The site posed a problem of mixed chemistry. On this bacterial RidA family protein, a helical stretch and the loop after it placed nonpolar side chains among amides, charges and backbone polar groups. A binder had to cover the greasy parts while offering partners to any polar atoms it took away from water.

Target sequence: MAGKKVFFTQRAPEPKGPYSQAVIHDGLLYISGQVPVDPASGELVRGTIEEETEAVLNNIKFITEEAGADMDCVLKVTCYLADIHDFPRFNQMYEKYFAQYPPARSTLQAGKLPLDVQVEMDAIVALPSRKPRFSRSQSSRPRGKERLNNKK

Starting binder: GGLSEEELEEILEEQEEELEEFLEDLEELAERVKDRKEKNSVQFAIEQARFSLLMIKEGVPADEEILENIREKIERVRKALQ

Computed backbone of the complex, before any changes:
């Protein structure tokens, strides 16, 4: 299908397998599951569920911002917890990122998460509409006004 | 040391009562709060309290930091509505 585009930013962790960091289609950004990796160091953030959740949400935020949206544009998140009893502490950190317009959300306990992390999340984001076409106003730069010596 | 079975049961009962009171207060506040961000904050706290009650029914005490956070939200929102 024409129109699907791979999206990538250096502000978030590089994919370590046969998948895209994110994909864009029809004004939607589909973000691959993020794990708590610090993109600057490439290392796992190991710590409390709050610290791992923060790292995951920052990676989603970086990808979202680099695609031209913000976290208020997130439509859906899926949250995978290693231990569902961490939900209250996970949710406390989560709230800091979605206080104004929380997205649709599913949360579940996974049987096992990659790299033995405590949390993974994916997201779907609405990208802003294209700018209005301004080609007519932009064409006020005369084509060639003709025509004078075209200056550079 | 560790908690006796009786001490654990007492803690669970105390936390259950407190969380049930939190939910009553939060649900009342959710009806009164108009600001979207503050209403969302109250809804997050409702979700915290409900899930903590589920943990208690499984015999798992709530995290005291979570209870304190909910308590502080209730007091803050009440003050803002004065």

The binder, a helical miniprotein of 82 residues, met the site mainly with its second and third helices. All structures and outcomes here were predicted by computation, and none was measured. Each variant was compared with the reference, the best design up to that point, which at first was the starting binder.

Given E47R, the first variant was expected to fall far short of the reference in binding. E47, on the binder's second helix, had rested against target F87, hydrogen-bonded to N91 and formed a salt bridge with R105. With arginine, the complex could not be modelled reliably. Replacing the partner of R105 with another positive charge probably turned attraction into repulsion.

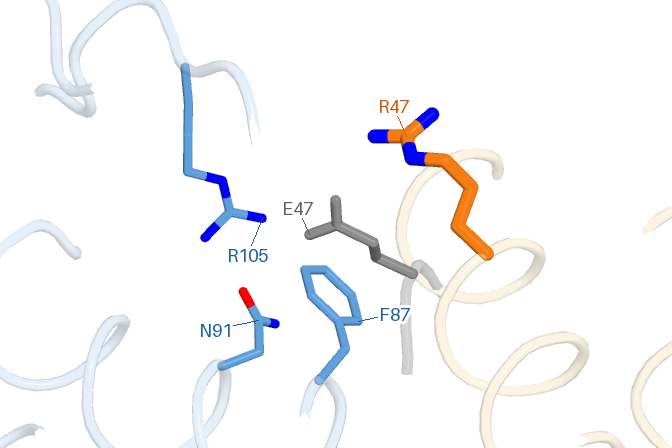
E47R with target F87, N91 and R105; in the close-ups the old side chain is gray, the new one orange and the target's residues blue. Throughout, dashed lines are the polar contacts of just the one model drawn; a bond that most other predictions lack is treated as absent in the text.

In silico, R36F lowered affinity. Near the start of the second helix, phenylalanine lay against target Q100 and Y101, as arginine had. Elsewhere, binder K37 lost its contact with target A99, while binder I66 gained one with Q92. These shifts did not clearly explain the decline, though a rigid nonpolar ring may have suited this loop poorly.

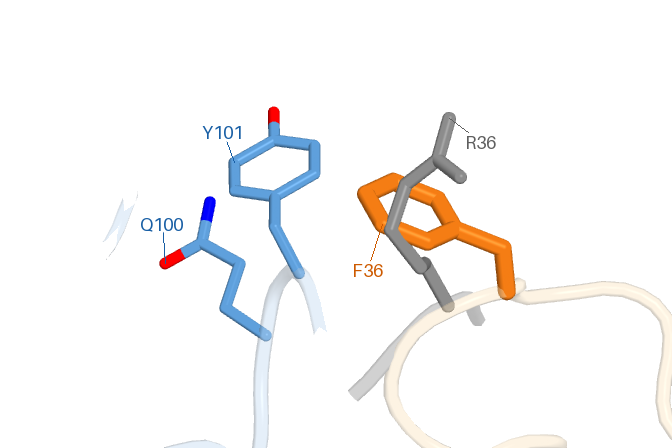
R36F with target Q100 and Y101.

F51M likely made the binder neither tighter nor looser. Farther along the second helix, F51 had touched target I84, H85, F87 and P88, whereas methionine reached only F87. A flexible nonpolar side chain against F87 was apparently enough, but with no gain the reference kept F51.

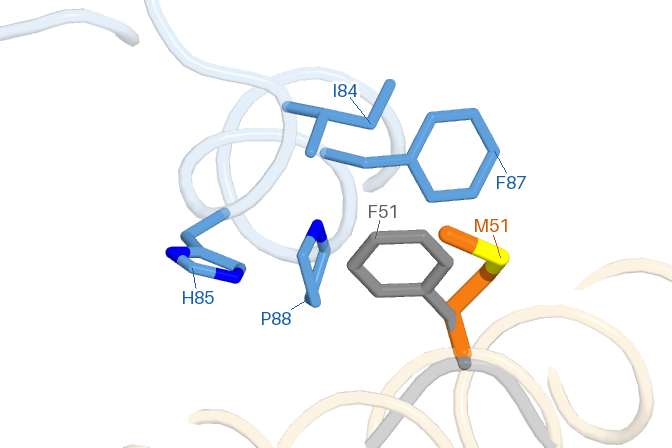
F51M with target I84, H85, F87 and P88.

The takeaway for I66Q was a sharp deterioration in predicted binding. I66, on the third helix, had nestled against target P88 and R89, and with glutamine the model found no dependable arrangement of the two proteins. A proline ring and the stem of an arginine offer hydrocarbon surface, which an amide probably covered poorly.

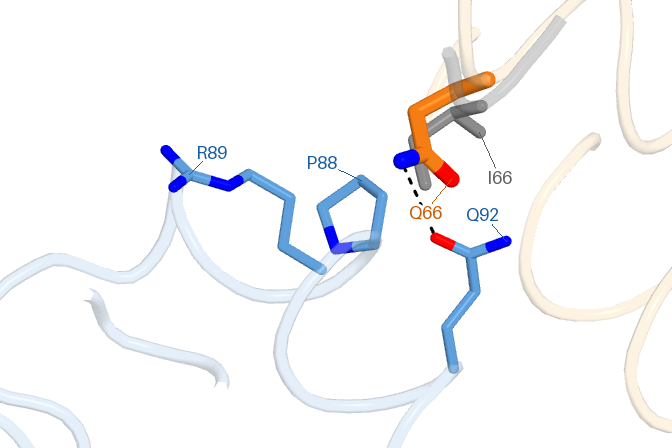
I66Q with target P88, R89 and Q92.

With F44Q, the variant was expected to bind far more weakly than the reference. The ring of F44, midway along the second helix, had lain against target Y94 and E95. Glutamine left the binder's placement uncertain, suggesting that a narrow polar side chain could not replace that broad face.

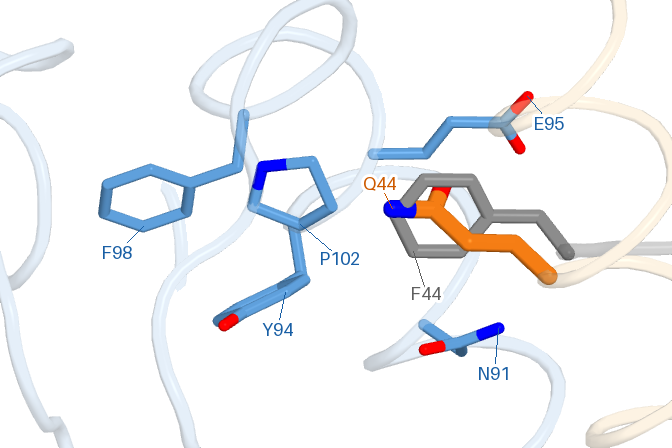
F44Q with target N91, Y94, E95, F98 and P102.

N69Y reduced the computed affinity. On the third helix, N69 had hydrogen-bonded to target Q92; tyrosine leaned against Q92 and bonded to E95 instead. The trade may have been unfavorable because E95 already had partners in binder S41 and K73, although the contacts did not settle this.

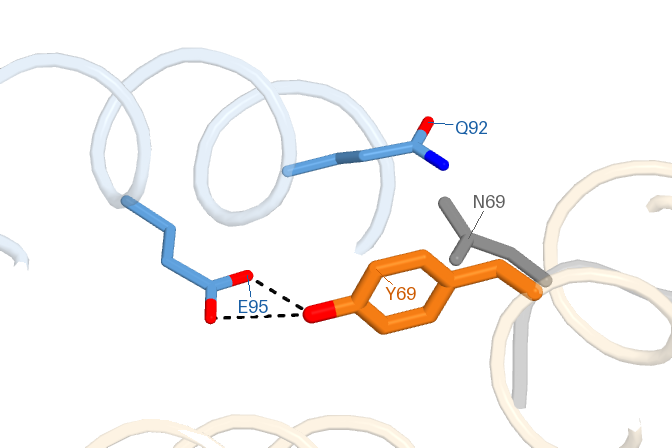
N69Y with target Q92 and E95.

M55F likely made a tighter binder, and this variant became the reference. Toward the end of the second helix, methionine had touched target H85 and P88, and phenylalanine kept both while adding I84. Binder F51 gave up its contacts with I84 and P88, and binder N69 lost its hydrogen bond to Q92. A rigid ring fitting this largely nonpolar patch seemed to outweigh those losses.

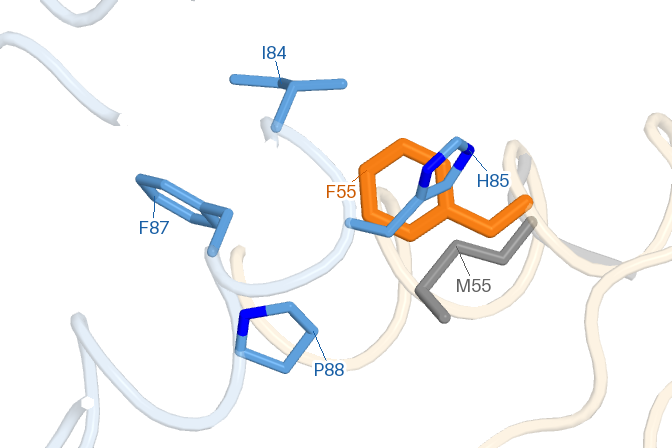
M55F with target I84, H85, F87 and P88.

For E65A, predicted binding held steady. E65, on the third helix, had sat near the like charge of target E50, while alanine made no lasting contact with the target. Any repulsion was probably weak, as it often is between charges surrounded by water. The mutation was not carried forward.

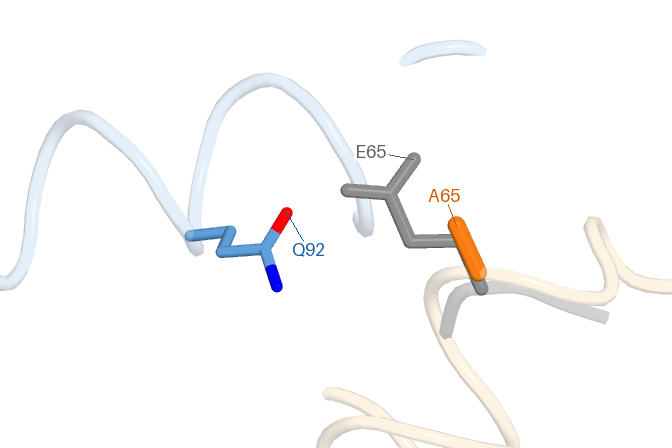
E65A with target Q92.

Given F55Y, the variant was expected to trail the reference. Tyrosine preserved the ring's contacts with target I84, H85 and P88 and added a hydrogen bond to the backbone of I84. An extra bond need not be a net gain: the hydroxyl may have paid more to shed its water than it recovered, or nudged the ring from its best position.

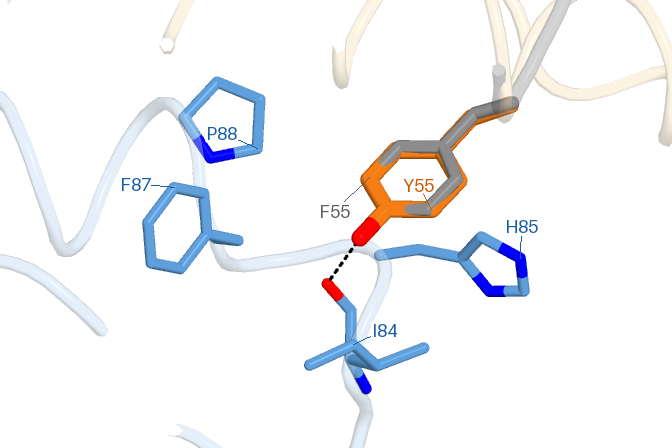
F55Y with target I84, H85, F87 and P88.

In the model, F44I lowered affinity steeply. In the current reference, F44 touched target N91 as well as Y94 and E95, but isoleucine yielded no trustworthy complex. Nonpolar character alone was evidently insufficient, perhaps because a short, branched side chain lacked the ring's reach and flat shape.

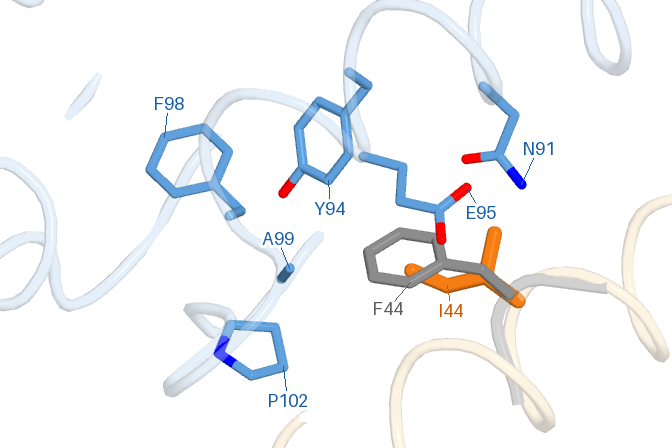
F44I with target N91, Y94, E95, F98, A99 and P102.

F44Y was predicted to tighten binding, and it joined M55F in the reference. Tyrosine retained the contacts with target N91, Y94 and E95, extended to F98, and hydrogen-bonded to the F98 backbone. The same added hydroxyl had been unfavorable at binder position 55. Here it presumably met a partner placed so that the ring could stay well seated.

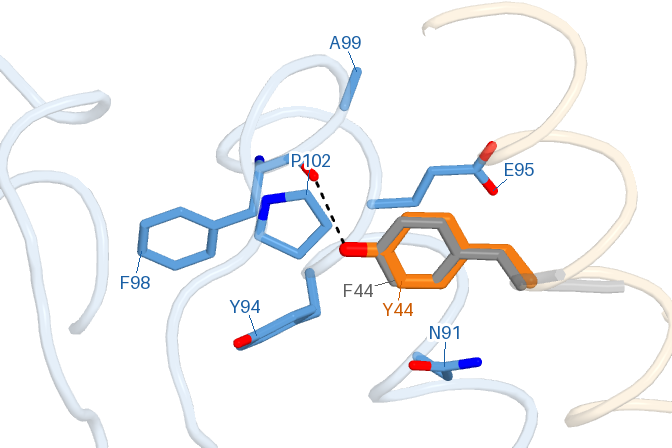
F44Y with target N91, Y94, E95, F98, A99 and P102.

The takeaway for E47A was weaker predicted binding. Alanine still touched target F87 but lost the hydrogen bond to N91 and the salt bridge with R105. A new backbone hydrogen bond linked binder Y44 to target N91, and binder Q48 settled against P88, yet these apparently could not make up for the missing carboxylate.

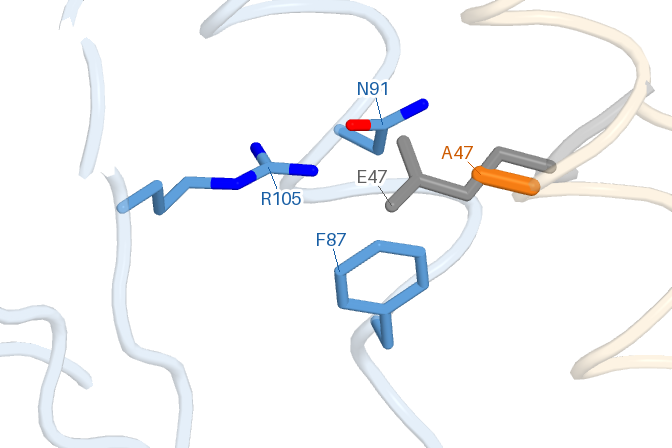
E47A with target F87, N91 and R105.

Given Q48N, the variant was expected to surpass the reference by a wide margin, and it became the new reference. Q48, on the second helix, had hydrogen-bonded to the backbone of target P88. Asparagine kept that bond, fitted against P88 and N91, and formed another hydrogen bond with N91, while binder N69 came into contact with Q92. One methylene shorter, the side chain probably held its amide where it could serve both partners, with less flexibility to give up on binding.

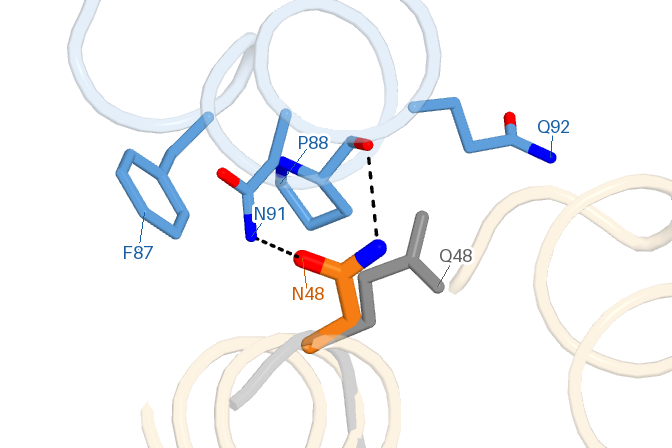
Q48N with target F87, P88, N91 and Q92.

In silico, K37R left affinity about the same and was not retained. Lysine and arginine both rested against target A99 from the early part of the second helix. Either long stem could presumably supply that contact, and arginine's charged tip found no new partner.

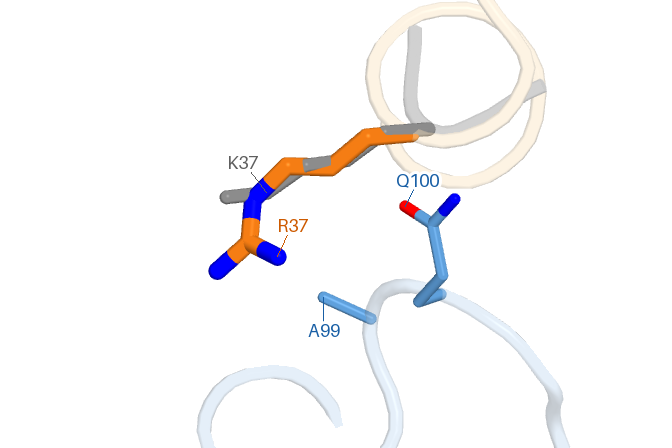
K37R with target A99 and Q100.

E47V likely loosened binding. Like alanine, valine touched target F87 but could not reproduce glutamate's bonds to N91 and R105. Together, the substitutions suggested that this position depended on its polar, negatively charged end: removing it was costly, and reversing the charge was more so.

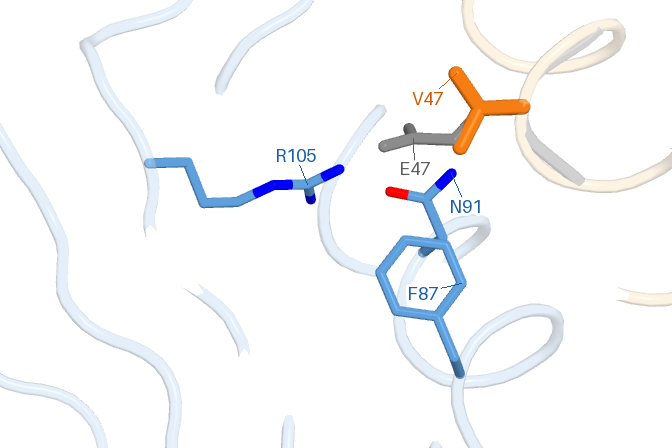
E47V with target F87, N91 and R105.

For Y44M, predicted binding deteriorated severely. Methionine still lay against target Y94 and E95, but lost the contact with N91 and the hydrogen bond to the F98 backbone. Its slender chain had length but probably too little breadth to stand in for a ring.

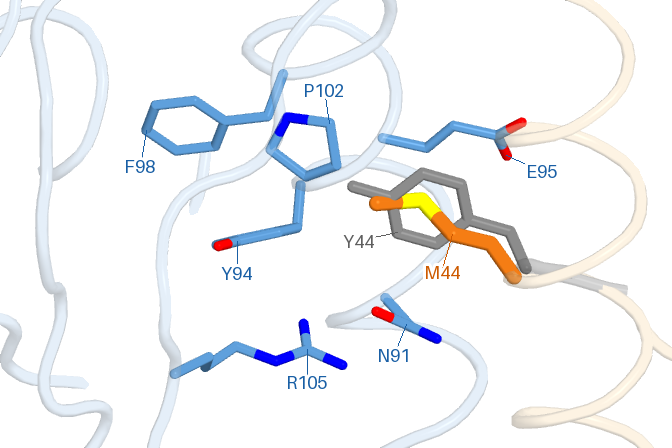
Y44M with target N91, Y94, E95, F98, P102 and R105.

With Y44L, the variant was expected to fall well below the reference. Leucine kept target N91 and E95 but lost Y94 and the bond to F98. Neither leucine nor methionine spanned N91, Y94 and E95 together, which supported the inference that this spot called for an aromatic ring.

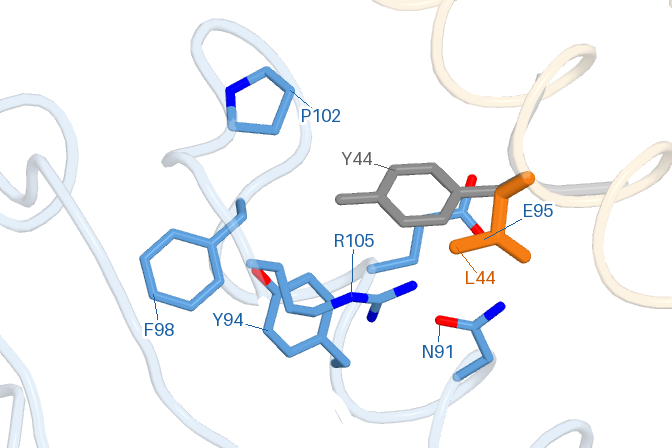
Y44L with target N91, Y94, E95, F98, P102 and R105.

R36S made no appreciable difference to the computed affinity, so the reference kept arginine. Serine exchanged the contacts with target Q100 and Y101 for a hydrogen bond to Q100. Since serine was tolerated and phenylalanine was not, polarity may have mattered more than size or charge here.

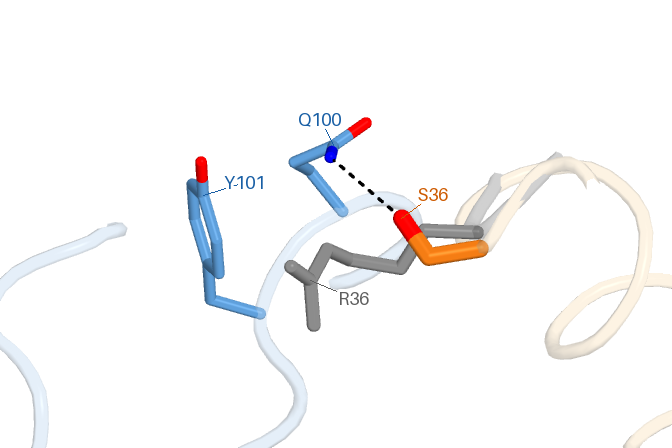
R36S with target Q100 and Y101.

The best design overall carried F44Y, Q48N and M55F. It was predicted to bind far better than the starting binder, with a confidently modelled interface.

Final binder: GGLSEEELEEILEEQEEELEEFLEDLEELAERVKDRKEKNSVQYAIENARFSLLFIKEGVPADEEILENIREKIERVRKALQ

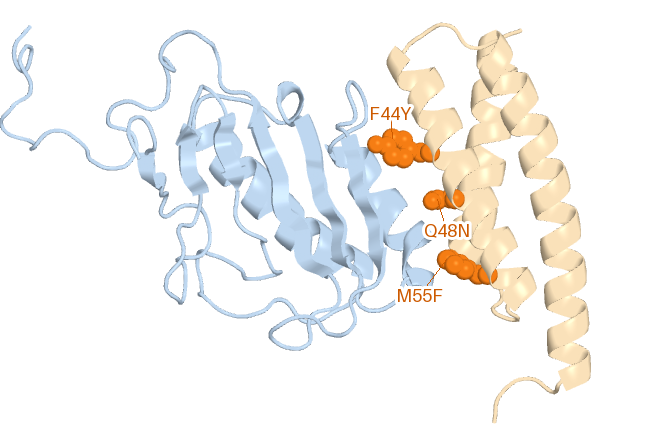
The whole final complex, with the target in pale blue, the binder in pale orange and the side chains that differ from the start as orange spheres.

For this target, the predictions favored an interface carried by binder positions 44, 47, 48, 55 and 66. Position 44 needed an aromatic ring across target N91, Y94 and E95, preferably tyrosine, which also bonded to the F98 backbone. Position 47 favored glutamate, paired with target N91 and R105, and position 48 the short amide of asparagine, bonded to N91 and the P88 backbone. Nonpolar side chains suited the rest: phenylalanine at 55 against target I84, H85 and P88, and isoleucine at 66 against P88 and R89. There was more latitude at binder positions 36 (arginine or serine), 37 (lysine or arginine), 51 (phenylalanine or methionine) and 65 (glutamate or alanine).

The predictions argued most strongly against a nonaromatic residue at 44, a positive charge at 47 and a polar amide at 66. They also disfavored small nonpolar residues at 47, phenylalanine at 36, and tyrosine at 55 or 69, even where it made a new hydrogen bond.